Q: The target is a DUF4467 domain-containing protein from an unclassified Paenibacillus.

Target sequence: MKFLFPVVFLVALTGCVRSDVQSFASNKMINWENRVYMVTDQQVKNTDKLLGTIKLKSDKEKDLNANYSSNFYSVGTAVYSIVGLDYKDSIAIQEDGDKYFKANSNK

Starting nanobody, numbered sequentially: QVQLQESGGGLVQAGGSLRLSCKASGIIVRFYNMTWYRQAPGKERELVALIETSGKASTVDSVKGRFTISRDNVQNTVYLEMNNLKPEDTAVYYCNATDLSLDVQYWGQGTQVTVSS

Computed backbone of the complex, before any changes:
Amino acid sequence: MKFLFPVVFLVALTGCVRSDVQSFASNKMINWENRVYMVTDQQVKNTDKLLGTIKLKSDKEKDLNANYSSNFYSVGTAVYSIVGLDYKDSIAIQEDGDKYFKANSNK
Amino acid sequence: QVQLQESGGGLVQAGGSLRLSCKASGIIVRFYNMTWYRQAPGKERELVALIETSGKASTVDSVKGRFTISRDNVQNTVYLEMNNLKPEDTAVYYCNATDLSLDVQYWGQGTQVTVSS
């Protein structure tokens, strides 16, 4: 989580971030195939294969070690691969209104 | 009262076809993620197919090209068309309705599908 930021003398700090993580304290996480993915605000329309659904929703840290779990998404929420991307790097999670959001792993 | 009633299961020889139905009452299927799951003896329940509220229909890779999920909004029924059945498709098949915004799920009682070699 990084802010840079409006001041005139902003140095060229790549990775600085106003990044679209406005609600850092409410990060949406998915444990999928024993990888933790962080959901971004990037919508995708090019979903590919149905990988499965969320099997456990919990706000308890110890429960997020369980495969196919999330601290935010309901049990039954669809998870897809993304055309042209390796699911080990990025997946798409269904949200209301026919929307799919990219979630990225930290390998 | 919400009820999901599965039907259409039975015994079929390998290579055969079955069509499962999930008739819903107390909900309108169009407003739910409707899914088919299956559970073979000694295995965890696994996803088979999903039709989203938008009408987007998907199946898992292991049944892709053989199974099709569809929805009839007039009859308030979801179907699973199963073709080229294999012994590994033997399981109890369950219909599920999920409201993602209310975090609510409903389950049917299941229908047995048995595929003999």
């Amino acid at each position: 989580m990084k802010f840079l930021f409006p001041v005139v003398f902003l140095v060229a700090l790549t990775g600085c971030v106003r990044s679209d993580v406005q609600s850092f304290a409410s990060n949406k996480m998915i444990n999928w195939e024993n990888r933790v993915y962080m959901v971004t605000d990037q919508q995708v329309k090019n979903t590919d294969k149905l990988l499965g659904t969320i099997k456990l929703k919990s706000d308890k840290e110890k429960d997020l070690n369980a495969n196919y779990s999330s601290n935010f998404y309901s049990v039954g929420t669809a998870v897809y691969s993304i055309v042209g991307l390796d699911y080990k790097d990025s997946i798409a999670i269904q949200e209301d209104g026919d929307k799919y959001f990219k979630a990225n792993s930290n390998k | 009262q919400v009820q999901l009633q599965e039907s259409g299961g039975g015994l079929v020889q390998a290579g055969g076809s079955l069509r499962l139905s999930c008739k819903a009452s107390g909900i309108i299927v169009r407003f739910y993620n409707m899914t088919w799951y299956r559970q073979a003896p000694g295995k965890e329940r696994e996803l088979v197919a999903l039709i989203e509220t938008s009408g987007k229909a998907s199946t898992v890779d292991s049944v892709k090209g053989r199974f099709t999920i569809s929805r009839d909004n007039v009859q308030n029924t979801v179907y699973l068309e199963m073709n080229n059945l294999k012994p590994e498709d033997t399981a109890v098949y369950y219909c599920n309705a999920t409201d993602l915004s209310l975090d609510v799920q409903y389950w049917g009682q299941g229908t047995q599908v048995t595929v003999s070699s």

A: Every structure and outcome here is a computed prediction, not a laboratory measurement.

Q: How would the binder mutations K56→I and D103→Q change the interaction? K56, in CDR2, hydrogen-bonds to target T47 and rests against Y80 and Y100. D103, in CDR3, salt-bridges to target K57 and hydrogen-bonds to S74.

A: They would weaken it, the predictions say, so the starting design remains the current lead. No reliable pose emerges. Both mutations remove a charge, and losing either set of polar contacts could be responsible.

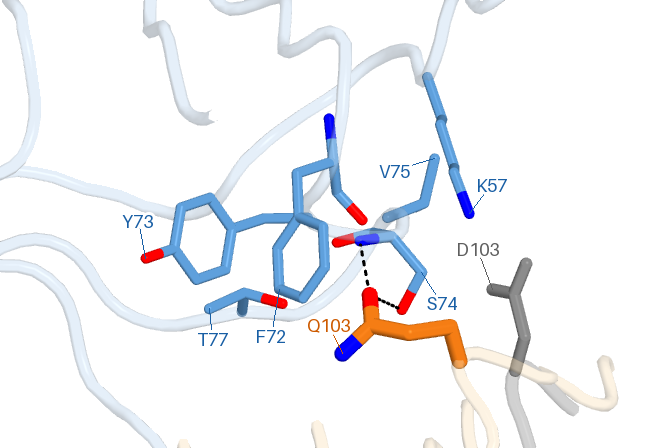
D103→Q near target K57 and S74, with the old side chain gray, the new one orange and target residues blue. These views use one predicted model apiece and draw its polar contacts as dashes; only those that persist from model to model count as bonds in the text.

Q: Do N33→Q and D103→E leave binding intact? N33, in CDR1, hydrogen-bonds to target Q94, while D103 pairs with target K57.

A: Yes, and predicted binding improves, making this mutant the current lead. E103 keeps the aspartate's contacts, and Q33 adds a hydrogen bond to target G76's backbone. Binder S54 also gains one to target D98, though some packing is lost. Each mutation adds a methylene, so extra reach with unchanged chemistry may help.

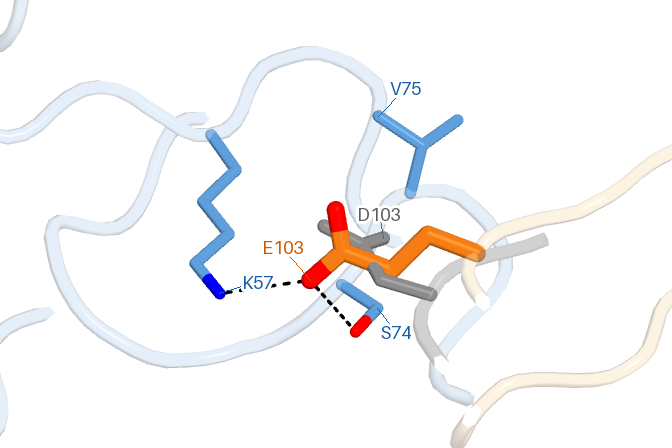
D103→E beside target K57, S74 and V75.

Q: Do E52→R and K56→R sacrifice binding strength? E52, in CDR2, hydrogen-bonds to target Y80, Q94 and Y100, close to the like-charged D98. K56 bonds to target T47.

A: Yes, predicted strength falls. R52 merely rests against target Q94, and R56 bonds to target Y100 instead of T47. Arginine donates hydrogen bonds but cannot accept them as glutamate does, which probably breaks up this network.

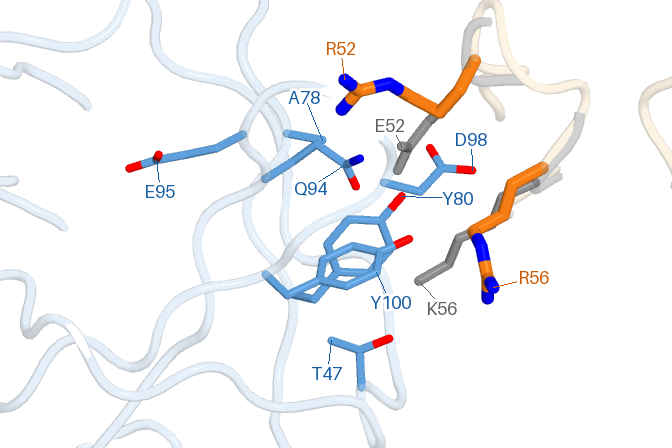
E52→R and K56→R among target T47, Y80, Q94 and Y100.

Q: Do S58→Y and E103→K reduce the binder's hold? S58, in CDR2, lies against target L50, and E103 salt-bridges to target K57.

A: Yes, the predicted hold drops sharply, with no dependable pose. Lysine facing target K57 would turn attraction into repulsion, and tyrosine may crowd the serine's site.

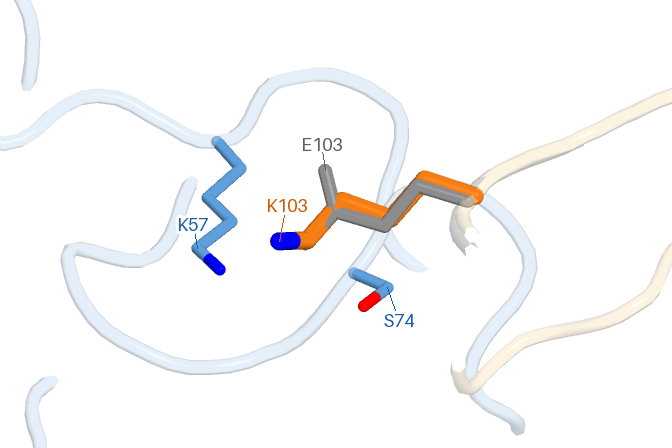
E103→K near target K57 and S74, with the mutant overlaid on the earlier pose.

Q: How would L50→I and K56→Y affect the interaction? Binder L50, in CDR2, meets the target's own L50, and K56 spans target T47, Y80 and Y100.

A: They would weaken it greatly in the prediction, leaving no trustworthy pose. Isoleucine branches closer to the backbone and may fit poorly, while tyrosine lacks lysine's flexible, charged tip.

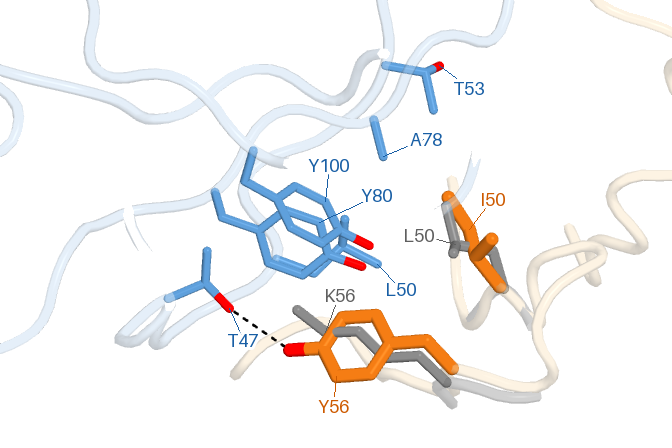
L50→I and K56→Y near target T47, L50, Y80 and Y100.

Q: Is binding intact after T59→E and S101→R? T59, in CDR2, only grazes target L50, and S101, in CDR3, only brushes target D96.

A: Yes, it is predicted to improve, and both mutations join the current lead. The new residues remain just as peripheral, so contacts don't explain the gain. Arginine might feel a distant attraction to target D96, but no salt bridge appears.

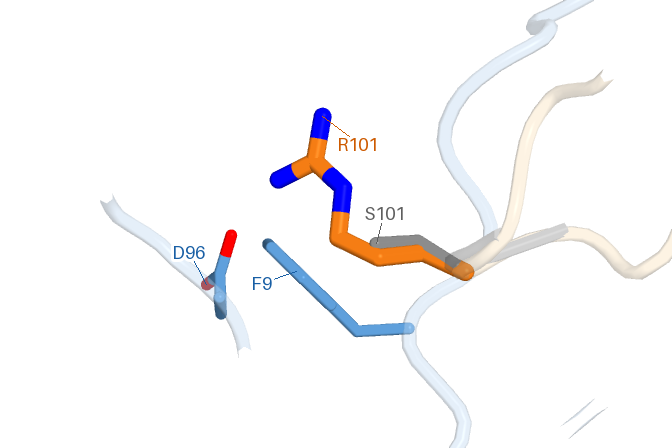
S101→R near target F9 and D96, with the earlier binder overlaid on the new pose.

Q: Do L100→H and L102→V cost strength? In CDR3, L100 sits against target G76 and T77, its backbone bonding to S74. L102 has no lasting contact.

A: Yes, predicted strength declines. H100 touches the same residues and V102 stays uninvolved, but binder Q33 and E52 both lose their bonds to target Q94. A polar ring replacing leucine may unsettle those neighbors.

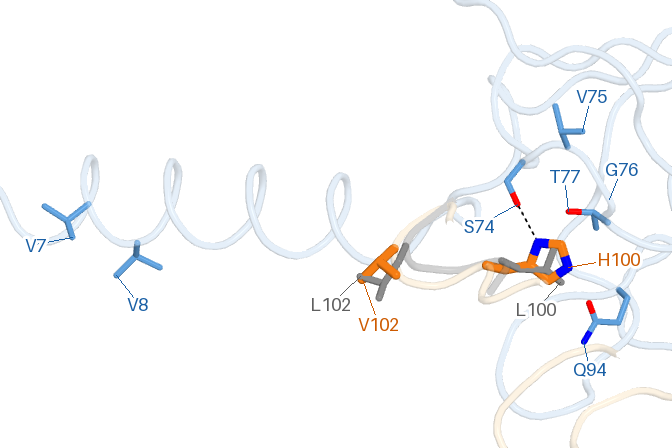
L100→H and L102→V near target S74, G76, T77 and Q94.

Q: Do K56→Y and L102→I loosen the hold? K56 bonds to target T47 and lies along Y80 and Y100, while L102 makes no consistent contact.

A: Yes, the modelled hold is much reduced. Y56 still meets both target tyrosines but loses the T47 bond, and binder L47 slips off target T53. With I102 still out of contact, packing at 56 seems insufficient without lysine's amino group.

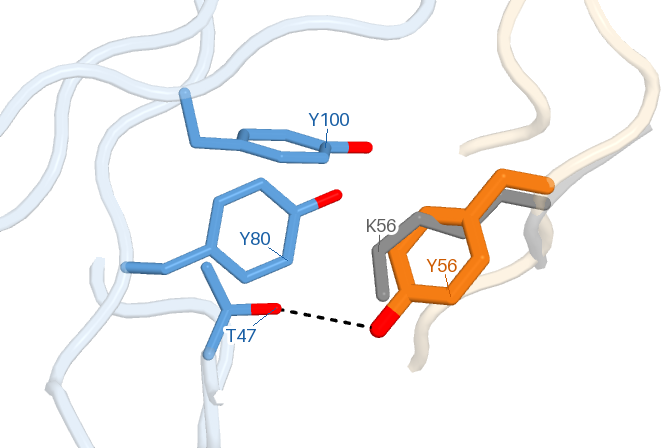
K56→Y beside target T47, Y80 and Y100.

Q: What would K56→I and E59→W do to the interaction? K56 engages target T47, Y80 and Y100, and E59 skims target L50.

A: They would weaken it substantially, as modelled. I56 abandons all three partners for target D98, W59 gains nothing, and binder E52 loses its bond to target Q94. Isoleucine is probably too short and nonpolar to replace lysine.

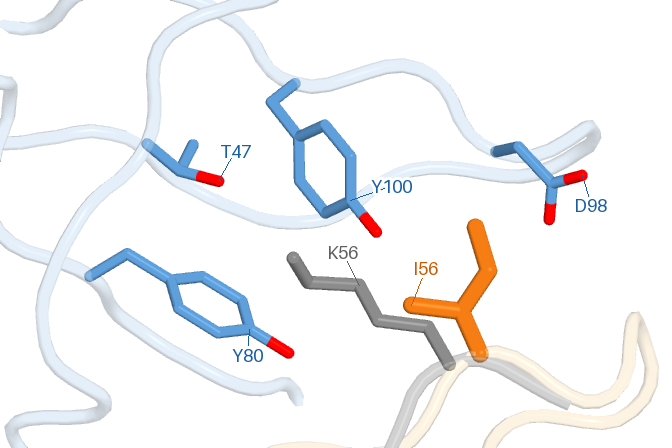
K56→I among target T47, Y80, D98 and Y100.

Q: Do I28→L and T98→F leave binding intact? I28, in CDR1, has no stable contact, and T98, in CDR3, scarcely reaches target V75.

A: No, predicted binding is badly impaired. L28 stays clear, while F98 presses on target S74 and G76. Binder L100 loses its backbone bond to target S74, and Q33 its bond to target Q94. The ring may wedge into space those interactions need.

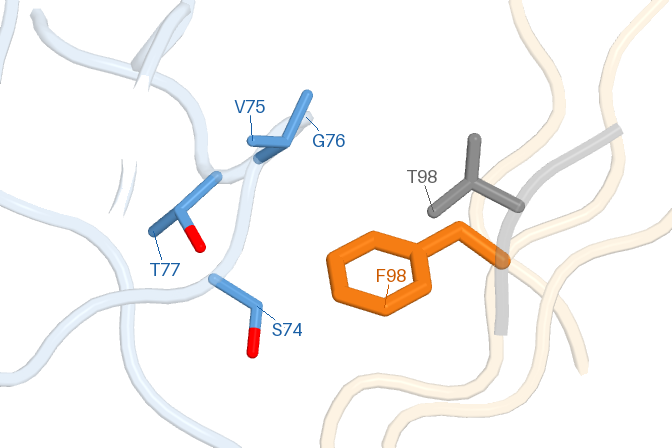
T98→F beside target S74, V75, G76 and T77.

Q: Is strength sacrificed by L100→I and L102→P? L100 contacts target S74, G76 and T77, whereas L102 has no regular partner.

A: Yes, the predicted loss is large, and no credible pose results. Isoleucine's early branch and proline's constrained backbone could each distort CDR3.

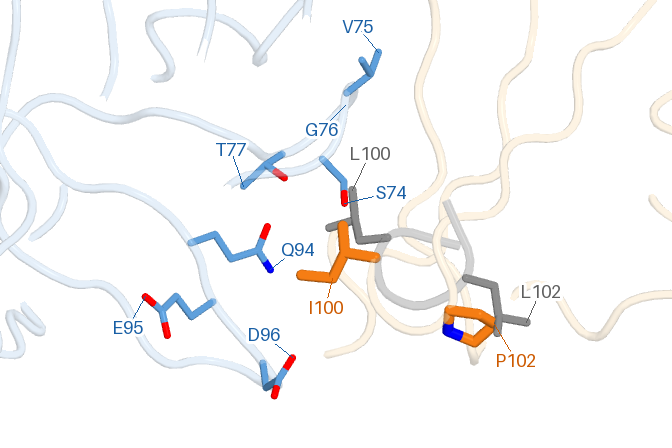
L100→I and L102→P near target S74, G76, T77 and Q94.

Q: Do S58→I and Q105→Y reduce the hold? S58 touches target L50, and Q105, in CDR3, hydrogen-bonds to target V75's backbone.

A: Yes, the expected hold is reduced. I58 adds packing with target Y80, and Y105 keeps the bond while leaning on target V75, but binder Q33 loses its bond to target Q94. The added bulk may shift the binder, so more contact need not mean a better fit.

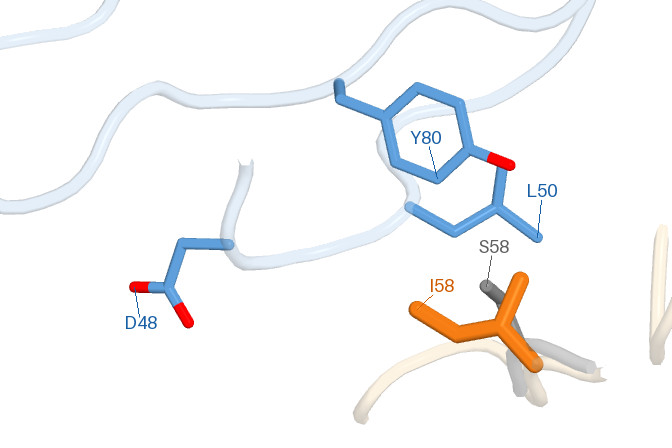
S58→I between target L50 and Y80.

Q: How would I28→A and Q105→H change the interaction? I28 has no persistent contact, and Q105 bonds to target V75's backbone.

A: They would strengthen it, by prediction, and this mutant becomes the current lead. H105 trades the hydrogen bond for packing on target V75, while A28 makes no contact. A compact ring may suit that valine, though alanine could instead help by reshaping CDR1.

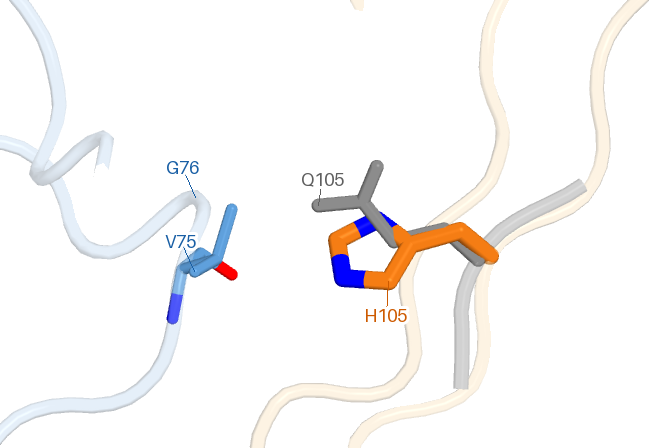
Q105→H beside target V75 and G76.

Q: Does binding survive E52→R and E59→T intact? E52 bonds to target Y80, Q94 and Y100 near D98, and E59 just brushes target L50.

A: No, computed binding suffers heavily. T59 stays marginal. R52 salt-bridges to target D98 and bonds to Y100 and E95's backbone, but the glutamate's Y80 and Q94 bonds disappear, and binder K56 loses all its partners. The new charge pair apparently cannot repay that disruption.

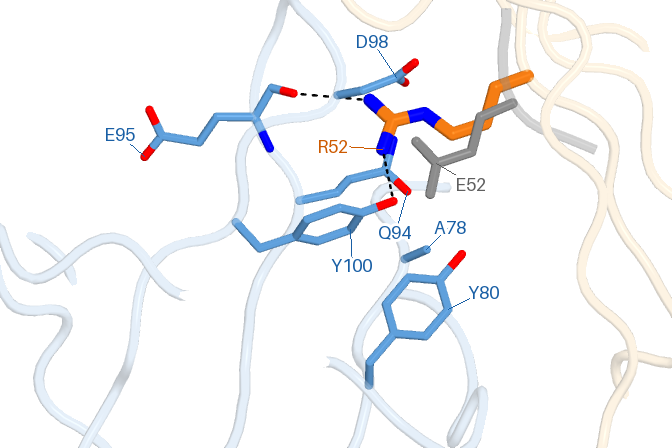
E52→R among target Y80, Q94, E95, D98 and Y100.

Q: Do L100→F and R101→K sacrifice strength? L100 lies on target G76 and T77 with a backbone bond to S74, and R101 grazes target D96.

A: Yes, predicted strength falls steeply. F100 keeps the packing but not the bond, K101 has no steady contact, and binder Q33 loses its bond to target Q94. The larger ring may lift the loop away.

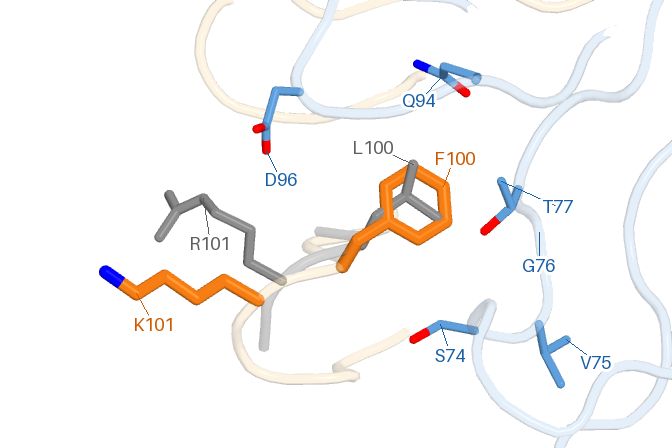
L100→F and R101→K near target S74, G76, T77 and D96.

Q: Do E59→F and L100→V lessen the hold? E59 hardly touches target L50, while L100 contacts target S74, G76 and T77.

A: Yes, the predicted hold is far weaker, with no convincing pose. Valine may be too short here. Every replacement of L100 so far fares worse, suggesting that leucine's shape matters, though each comes with a second mutation.

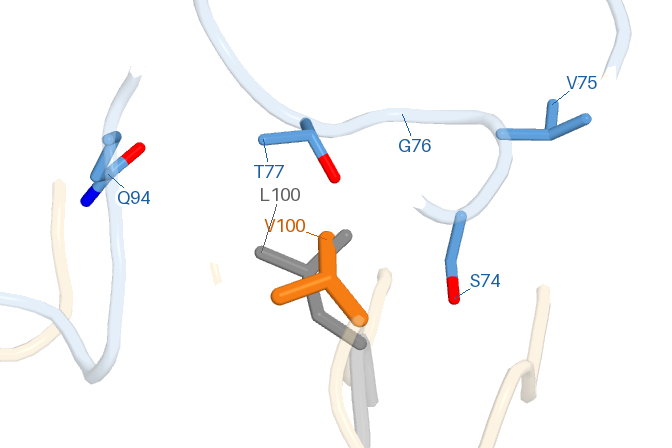
L100→V near target S74, G76 and T77.

Q: How would L50→E and H105→G alter the interaction? Binder L50 rests on target L50, and H105 on target V75.

A: They would weaken it severely, according to the prediction, and no reliable pose remains. Glutamate puts a charge against a nonpolar patch and glycine removes a packing side chain, so either could be costly.

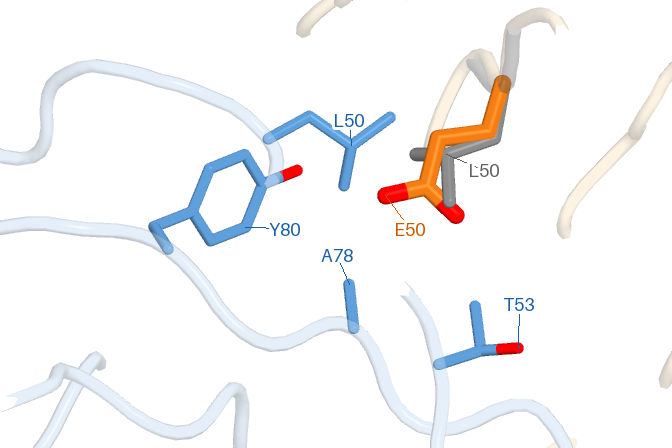
L50→E near target L50, A78 and Y80, with the mutant overlaid on the earlier pose.

Q: Do E52→M and S58→F leave binding intact? E52 bonds to target Y80, Q94 and Y100, and S58 touches target L50.

A: No, predicted binding is greatly impaired, without a dependable pose. Methionine cannot reproduce the carboxylate's hydrogen bonds, and phenylalanine may overfill position 58, like the other large residues tried there.

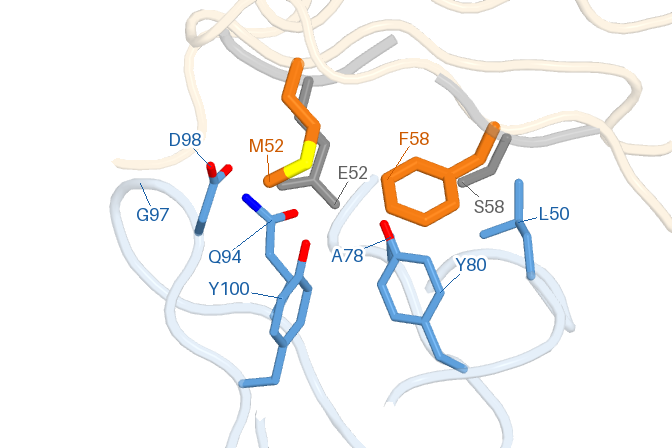
E52→M and S58→F near target L50, Y80, Q94 and Y100.

Q: Does reverting Q33→N and R101→S cost strength? Q33 bonds to target Q94 and G76's backbone, and R101 brushes target D96.

A: Yes, much of the predicted strength goes. N33 keeps the Q94 bond but no longer reaches target G76, and S101 has no lasting contact. This supports the value of glutamine's length, although the arginine may matter too.

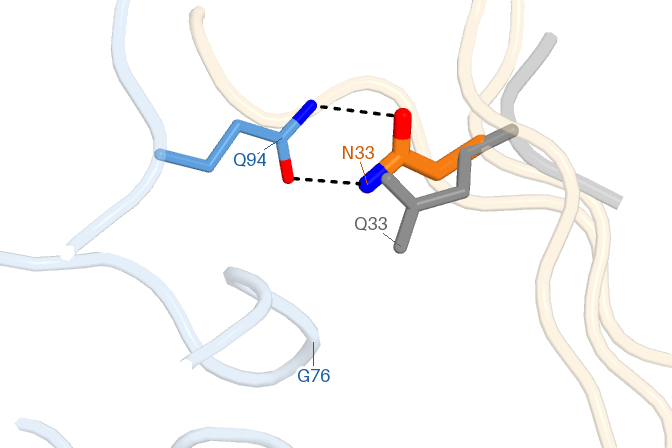
Q33→N beside target G76 and Q94.

Q: Which design is best overall?

A: It is the lead carrying I28→A, N33→Q, T59→E, S101→R, D103→E and Q105→H. Its predicted binding is far better than the start's, with moderate confidence in the interface.

Final sequence: QVQLQESGGGLVQAGGSLRLSCKASGIAVRFYQMTWYRQAPGKERELVALIETSGKASEVDSVKGRFTISRDNVQNTVYLEMNNLKPEDTAVYYCNATDLRLEVHYWGQGTQVTVSS

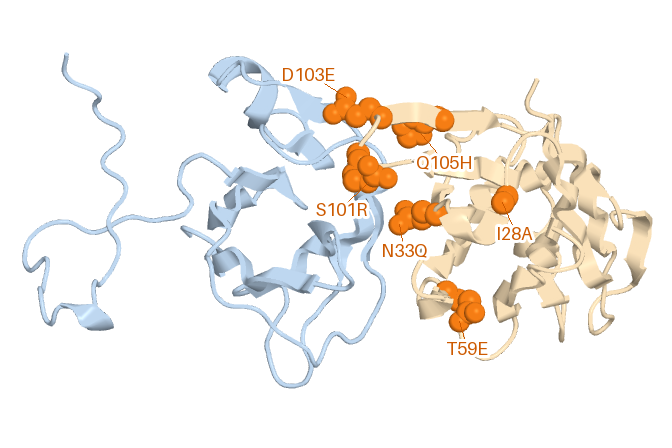
The final complex, with the target pale blue, the binder pale orange and side chains differing from the start as orange spheres.

Q: What does this target want from a binder?

A: The predictions favor a polar network around target Y80, Q94 and Y100. That means glutamate at binder 52, lysine at 56 reaching target T47, glutamine at 33 linking target Q94 and G76, and serine at 54 bonding to target D98. They also favor acids at binder 103 and framework position 61, facing target K57 and K49.

For packing, they favor binder L47, L50 and V60 around target L50, a small serine at 58, leucine at 100 on target G76 and T77, and histidine at 105 on target V75. Binder A28, E59 and R101 accompany gains without clear contacts to explain them.

They disfavor replacing binder L50, E52, K56 or L100, removing or reversing the charge at 103, and adding bulk at 58 or 98, even when it makes new contacts. Because all mutations come in pairs, each single-position preference remains an inference.